# Mutating a minibinder against the Obg domain

The target is the Obg domain of the GTPase Obg from Synechococcus sp.

Target sequence: MQFIDQARISVRGGRGGDGIVAFRREKYVPAGGPSGGDGGQGADVVLEADSNLQTLLDFKYKRLFAGIDGRRGGPNRCTGASGPPLVIKVPCGTEVRHLSTGIVLGDLTTHEERLTVAFGGRGGLGNAHYLSNRNRAPEKCTEGRDGEEWPLQLELKLL

Starting binder sequence: MKEIFKELAKMDEEDQERFFKRFYKNSLKYSKKKGDFKNLEKFKKLLREFIKKGNKPFFFLFLQ

Modelled complex:
């Protein structure tokens, strides 16, 4: 079995879900008020130390780690579900460096220690967010935002 | 260095603030753990360069 003590990876938080345009249906009212919900947040990407790992070999062939996207907003002001964190296991003793800047993001020395390395994108706003005295029936919503995407250098320092 | 500013420019002000707050916390924690503040100074330099490019003054709160 090969021992690998350095790896380059790219991490990308999930995209936020879009907000939507929706309106309430009310008996005897020609137009209901806005009810579109917001999108959910995309998944964060998190590194987690695992004492059962001793090498960065798993990163030899898989270099892009992308969190899942947040869900779209729903009617009745229903917020879309946020993506659960993407957890990437690394050996204890792994140091994490941001390649573009050379700045160290942290080191993971203790079993189950976590480091968030990319935020997921924020969800978009539903039309209910835009209700105002000037516009009682807004038809505007916003898209979810992209998550962060960063190139990282992983380095195993403790063996 | 140019690549990180390109990525930051795609973000709105709120997302830029989230990034710099996280980066600062991580850099400070790491520097205290190592007893060496060179990494934190690299972060402060990055923030000063970002502000110099005409970005919002609230980022200034992370400078001494």
């Amino acid at each position: 079995m090969q021992f690998i003590d350095q790896a380059r990876i790219s991490v990308r938080g999930g995209r936020g879900g879009d907000g939507i345009v929706a309106f309430r249906r009310e008996k005897y009212v020609p137009a209901g008020g806005p009810s579109g919900g917001d999108g959910g947040q995309g998944a964060d990407v998190v590194l987690e130390a695992d004492s059962n790992l001793q090498t960065l070999l798993d990163f030899k062939y898989k270099r892009l780690f992308a969190g899942i996207d947040g869900r779209r907003g729903g009617p009745n002001r229903c917020t879309g579900a946020s993506g659960p964190p993407l957890v990437i296991k690394v050996p204890c003793g792994t140091e994490v460096r941001h390649l573009s800047t050379g700045i160290v993001l942290g080191d993971l020395t203790t079993h189950e220690e976590r480091l968030t390395v990319a935020f997921g994108g924020r969800g978009g706003l539903g039309n209910a967010h835009y209700l105002s005295n000037r516009n009682r029936a807004p038809e505007k919503c916003t898209e979810g935002r992209d998550g962060e995407e960063w190139p990282l250098q992983l380095e195993l320092k403790l063996l | 260095m140019k690549e990180i500013f390109k990525e930051l420019a795609k973000m709105d002000e709120e997302d830029q603030e989230r990034f710099f707050k996280r980066f600062y916390k991580n850099s400070l924690k790491y520097s205290k753990k190592k007893g060496d503040f060179k990494n934190l100074e690299k972060f402060k330099k990055l923030l000063r360069e970002f502000i110099k490019k005409g970005n919002k003054p609230f980022f200034f709160l992370f400078l001494q």

Every structure and effect on binding described here is computed, not measured.

## Mutant 1: I4Y, M11R, S27V

Do I4Y, M11R and S27V make this a better binder?

Result: Yes, they are predicted to. In the binder's first helix, Y4 keeps the contacts with target H98 and W150 but leaves T101. Loop residue 11 trades its contact with target W150 for hydrogen bonds to the D146 and G147 backbone, a natural role for arginine. In the second helix, serine only grazes target V104, whereas V27 makes a hydrophobic contact with I103. The credit cannot be divided, and all three mutations enter the parent sequence.

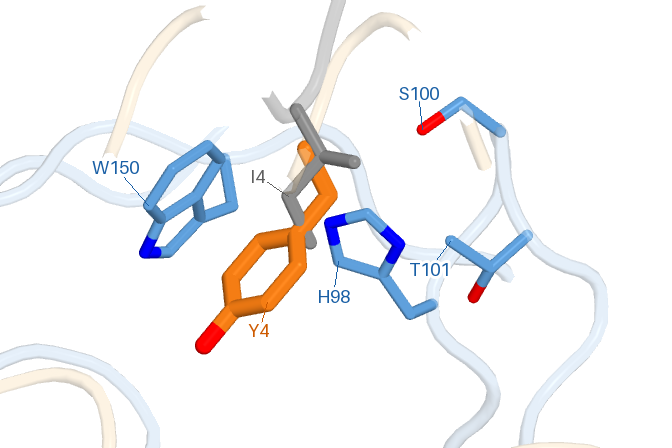
I4Y near target H98, S100, T101 and W150, with the old side chain gray, the new one orange and target residues blue. Here and below, any dashes link polar atoms that lie close in one sampled model; some don't hold up in repeat predictions, and the text doesn't count them.

## Mutant 2: V27L, F43W

Would V27L and F43W disrupt binding?

Result: Yes, predicted binding suffers. Both larger side chains, in the binder's second and third helices, still touch target I103, but binder F23 loses that contact and N26 leaves target L105. Crowding may be the cause. The parent sequence stays.

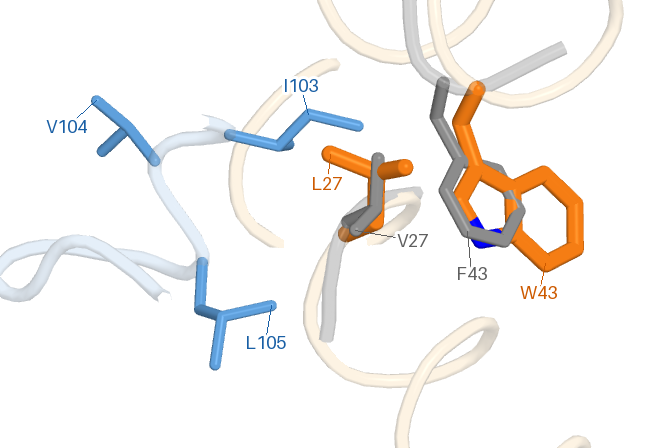
V27L and F43W with target I103, V104 and L105.

## Mutant 3: F19Y, K34R

How does the mutant with F19Y and K34R compare with the parent sequence?

Result: It is predicted to outperform it. Both positions lie in the binder's second helix. Y19 keeps phenylalanine's contacts with target F119 and E148, adds G147 and hydrogen-bonds to the D146 backbone. R34 preserves lysine's salt bridge to target D107. The new hydroxyl is a plausible source of the gain, though it is not tested alone. Both mutations join the parent sequence.

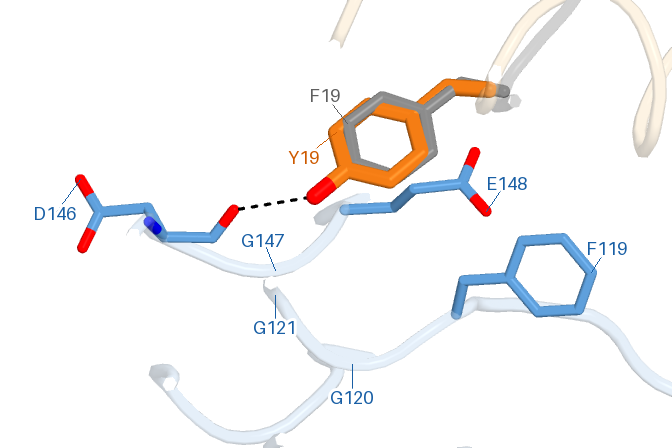
F19Y with target F119, G120, G121 and D146 through E148.

## Mutant 4: E3A, R18M, F23S

Are E3A, R18M and F23S a help, a hindrance or neither?

Result: A large predicted hindrance. Near the binder's start, A3 all but loses touch with target S100. In the second helix, M18 retains target F119 but gives up arginine's contact with R122 and hydrogen bond to the G120 backbone. Small, polar S23 abandons target H98 and L105, probably leaving hydrophobic surface uncovered. The mutations are dropped.

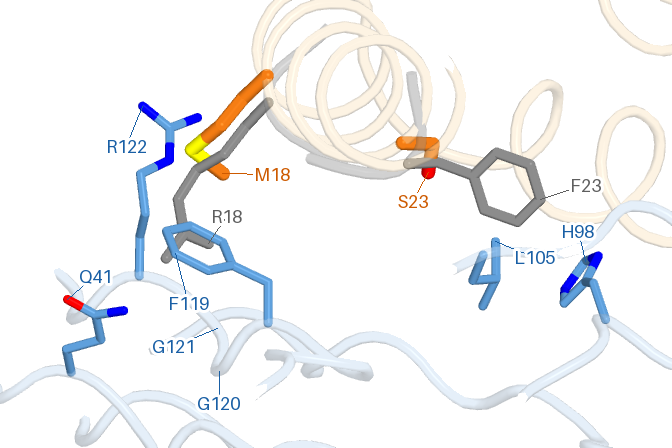
R18M and F23S with target H98, L105 and F119 through R122.

## Mutant 5: Y4I, E14K, N26Q

Do Y4I, E14K and N26Q help or hurt?

Result: Neither, in the prediction. Binder I4 keeps target H98 but loses W150. In the second helix, K14 forfeits a salt bridge to target R145 and sits near the like-charged R122. Q26 preserves the hydrogen bond to the target's T116 backbone while shifting from L105 to L115. A new salt bridge from binder K2 to target E149 may offset the losses. The parent sequence stays.

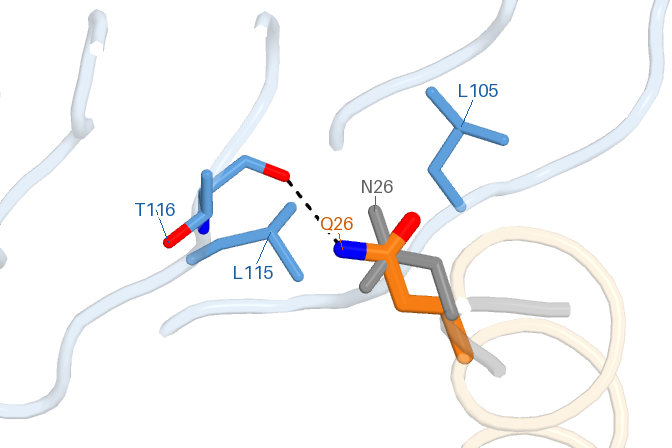
N26Q with target L105, L115 and T116.

## Mutant 6: Y4I, Y19F

Do Y4I and Y19F make a better binder?

Result: No, a far worse one is predicted. Binder I4 exchanges target H98 for T101. Without its hydroxyl, binder residue 19 loses the hydrogen bond to target D146, leaves F119, G147 and E148, and rests against W150. Since Y4I is tolerated in mutant 5, Y19F is the likelier cause. Neither is kept.

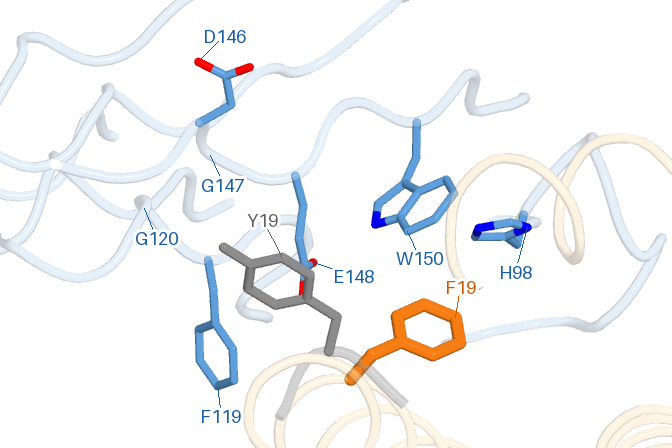
Y19F with target F119, D146, G147, E148 and W150.

## Mutant 7: Y4I, E14K, L61P

Would Y4I, E14K and L61P disrupt binding?

Result: Yes, modelled binding weakens. Binder I4 adds target T101 to its contacts, and K14 again swaps the R145 salt bridge for a place near R122. Binder Y19 also loses its hydrogen bond to target D146. Position 61 has no lasting target contact either way, but proline could distort the binder's fourth helix. The parent sequence stays.

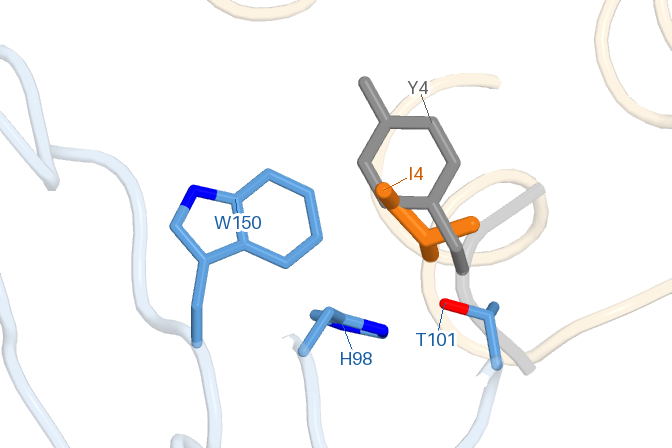
Y4I with target H98, T101 and W150.

## Mutant 8: R11N, E14Q, N26V

How does the mutant with R11N, E14Q and N26V compare with the parent sequence?

Result: It is predicted to underperform by far, and is set aside. Its placement on the target is too uncertain to read contacts from. In the parent sequence, R11 hydrogen-bonds to the target backbone at D146 and G147, N26 does so at T116, and E14 pairs with target R145. Removing these polar anchors together may be too much.

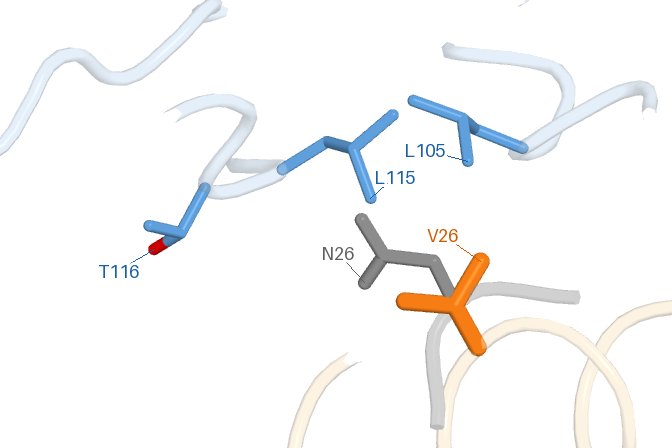
N26V with target L105, L115 and T116.

## Mutant 9: Y4I, N26Q

Are Y4I and N26Q a help, a hindrance or neither?

Result: Neither, as modelled. Binder I4 leaves target W150 for T101, while binder L8 and F23 take up contact with W150. Q26 again moves from target L105 to L115 and holds the T116 backbone, suggesting that either amide serves. Binder Y19 loses its hydrogen bond without an overall penalty, so that bond alone may not explain tyrosine's value. The parent sequence stays.

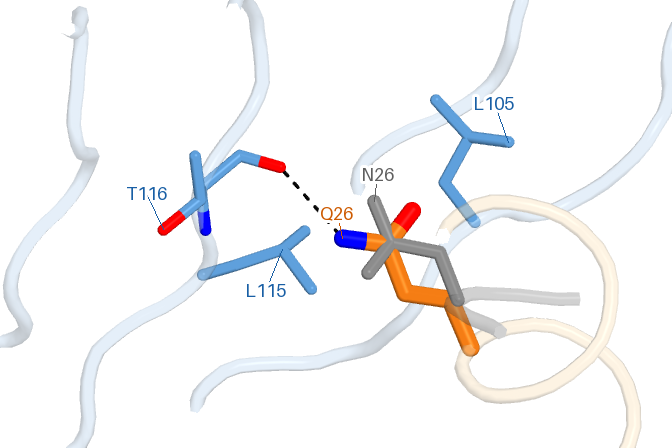
N26Q beside target L105, L115 and T116.

## Mutant 10: Y4W, Y19W, Y30M

Do Y4W, Y19W and Y30M help or hurt?

Result: They are predicted to hurt greatly. Binder W4 leaves target W150 and picks up S100 and T101. W19, perhaps too bulky for tyrosine's site, moves from target F119 and the D146 loop to W150. Farther along the second helix, M30 keeps target V104 and G106 but loses D107. None is carried forward.

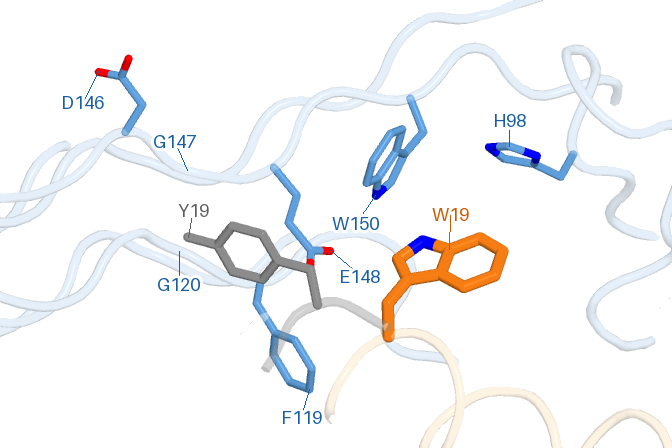
Y19W with target F119, D146, G147, E148 and W150.

## Mutant 11: K25E, G54H

Do K25E and G54H make a better binder?

Result: No, a worse one is predicted. Neither binder position, 25 in the second helix or 54 in a loop, holds a target contact before or after. Binder E7 slips off target W150, but the contacts offer little explanation. The parent sequence stays.

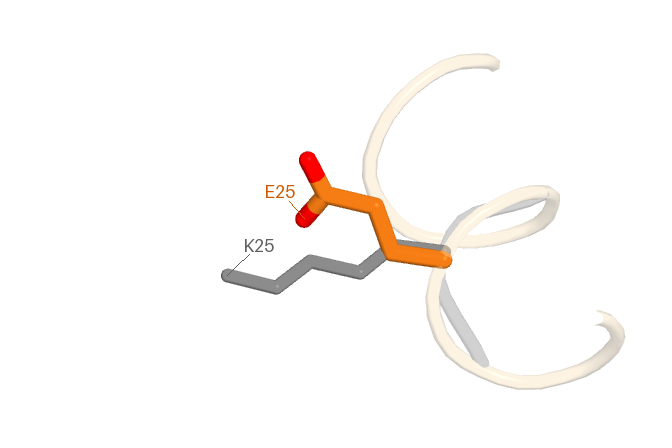
K25E, with no target residue near enough to draw.

## Mutant 12: R11K, R22M

Would R11K and R22M disrupt binding?

Result: Yes, predicted binding drops. Binder K11 keeps the charge but loses arginine's hydrogen bonds to target D146 and G147. In the second helix, M22 lies against target T116, A118 and F119 but lacks the salt bridge to E148 and the backbone hydrogen bonds to T116 and V117. Arginine's branched, hydrogen-donating tip may matter at both sites. The mutations are dropped.

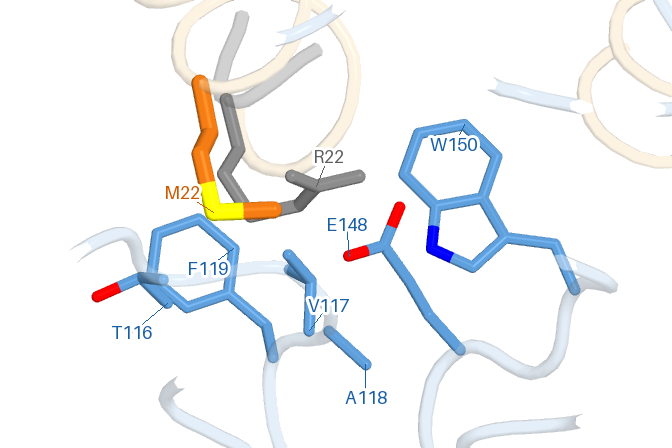
R22M with target T116 through F119 and E148.

## Mutant 13: D12Q, E14D, K42G

How does the mutant with D12Q, E14D and K42G compare with the parent sequence?

Result: It is predicted to underperform. In the binder's loop, Q12 reduces a salt bridge with target R145 to a hydrogen bond, though D14 pairs with both R122 and R145. In the third helix, G42 loses lysine's hydrogen bond to the target's T101 backbone and most contact with I103. Glycine may also loosen the helix. The parent sequence stays.

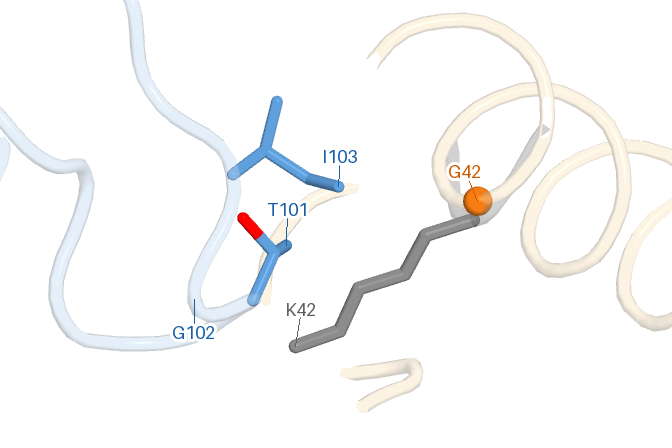
K42G with target T101, G102 and I103.

## Mutant 14: Y4I, K53Q

Are Y4I and K53Q a help, a hindrance or neither?

Result: Neither, by prediction. Binder I4 keeps target H98 and W150 and adds T101, while position 53 in the third helix stays clear of the interface. This suggests that tyrosine and isoleucine are roughly interchangeable at position 4. The parent sequence stays.

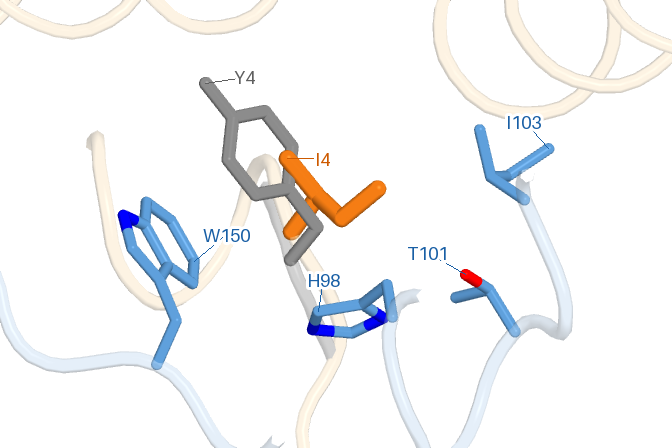
Y4I with target H98, T101, I103 and W150.

## Mutant 15: Y4I, Y19F, F23L

Do Y4I, Y19F and F23L help or hurt?

Result: They are predicted to hurt. As in mutant 6, binder I4 trades target H98 for T101, and F19 leaves F119 and the D146 loop for W150. L23 shifts from target H98 and L105 to I103. The decline is smaller than in mutant 6, so leucine is not clearly to blame. None is kept.

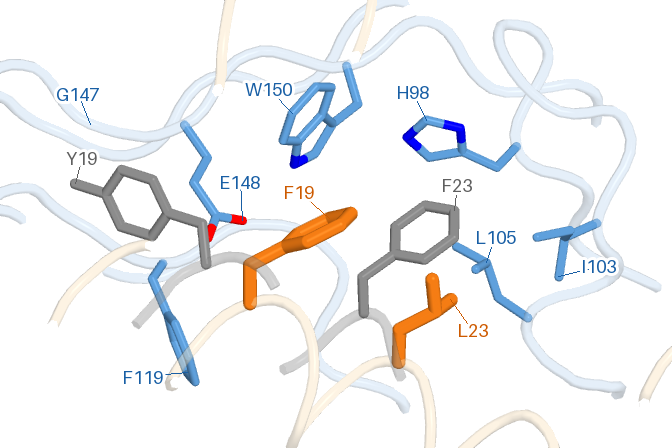
Y19F and F23L with target H98, I103, L105, F119, G147, E148 and W150.

## Mutant 16: Y19M, R22V, F43Y

Do Y19M, R22V and F43Y make a better binder?

Result: No, a far worse one is predicted. Binder M19 retains only target E148, and V22 only F119, so their hydrogen bonds and the salt bridge vanish. Y43 touches target I103 just as phenylalanine does, which points to positions 19 and 22 as the likelier trouble. The parent sequence stays.

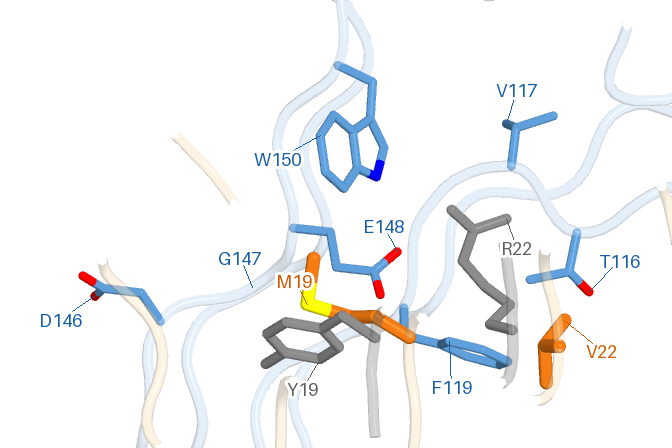
Y19M and R22V with target T116, V117, F119 and D146 through E148.

## The final design

The best design is mutant 3, carrying I4Y, M11R, F19Y, S27V and K34R. It is predicted to bind far better than the starting binder, with a confidently modelled interface.

Final binder sequence: MKEYFKELAKRDEEDQERYFKRFYKNVLKYSKKRGDFKNLEKFKKLLREFIKKGNKPFFFLFLQ

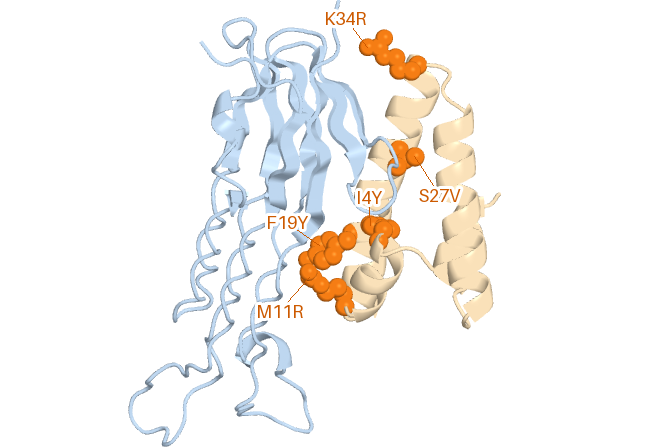
The final complex, with the target pale blue, the binder pale orange and side chains that differ from the start as orange spheres.

## What this target wants from a binder

The predictions favor a binder whose second helix combines hydrophobic contact with hydrogen bonds to the target's backbone. Tyrosine at binder position 19, between target F119 and the D146 loop, has the strongest support: every mutant replacing it fares worse. Arginines at 11, 18 and 22 and an amide at 26 supply further backbone bonds, though these are tested only in combination.

Binder F23, V27, Y30, K42 and F43 cover target H98 and the stretch from T101 to D107, while position 4 accepts tyrosine or isoleucine. Acidic side chains at binder 12 and 15 face target R145, and basic ones at 33 and 34 face D107. The charge at 14 appears more negotiable.

The predictions disfavor mutants that strip the polar anchors, shrink binder 23 to serine or 42 to glycine, or enlarge 27 and 43 together. Even mutations away from the interface can carry a predicted cost.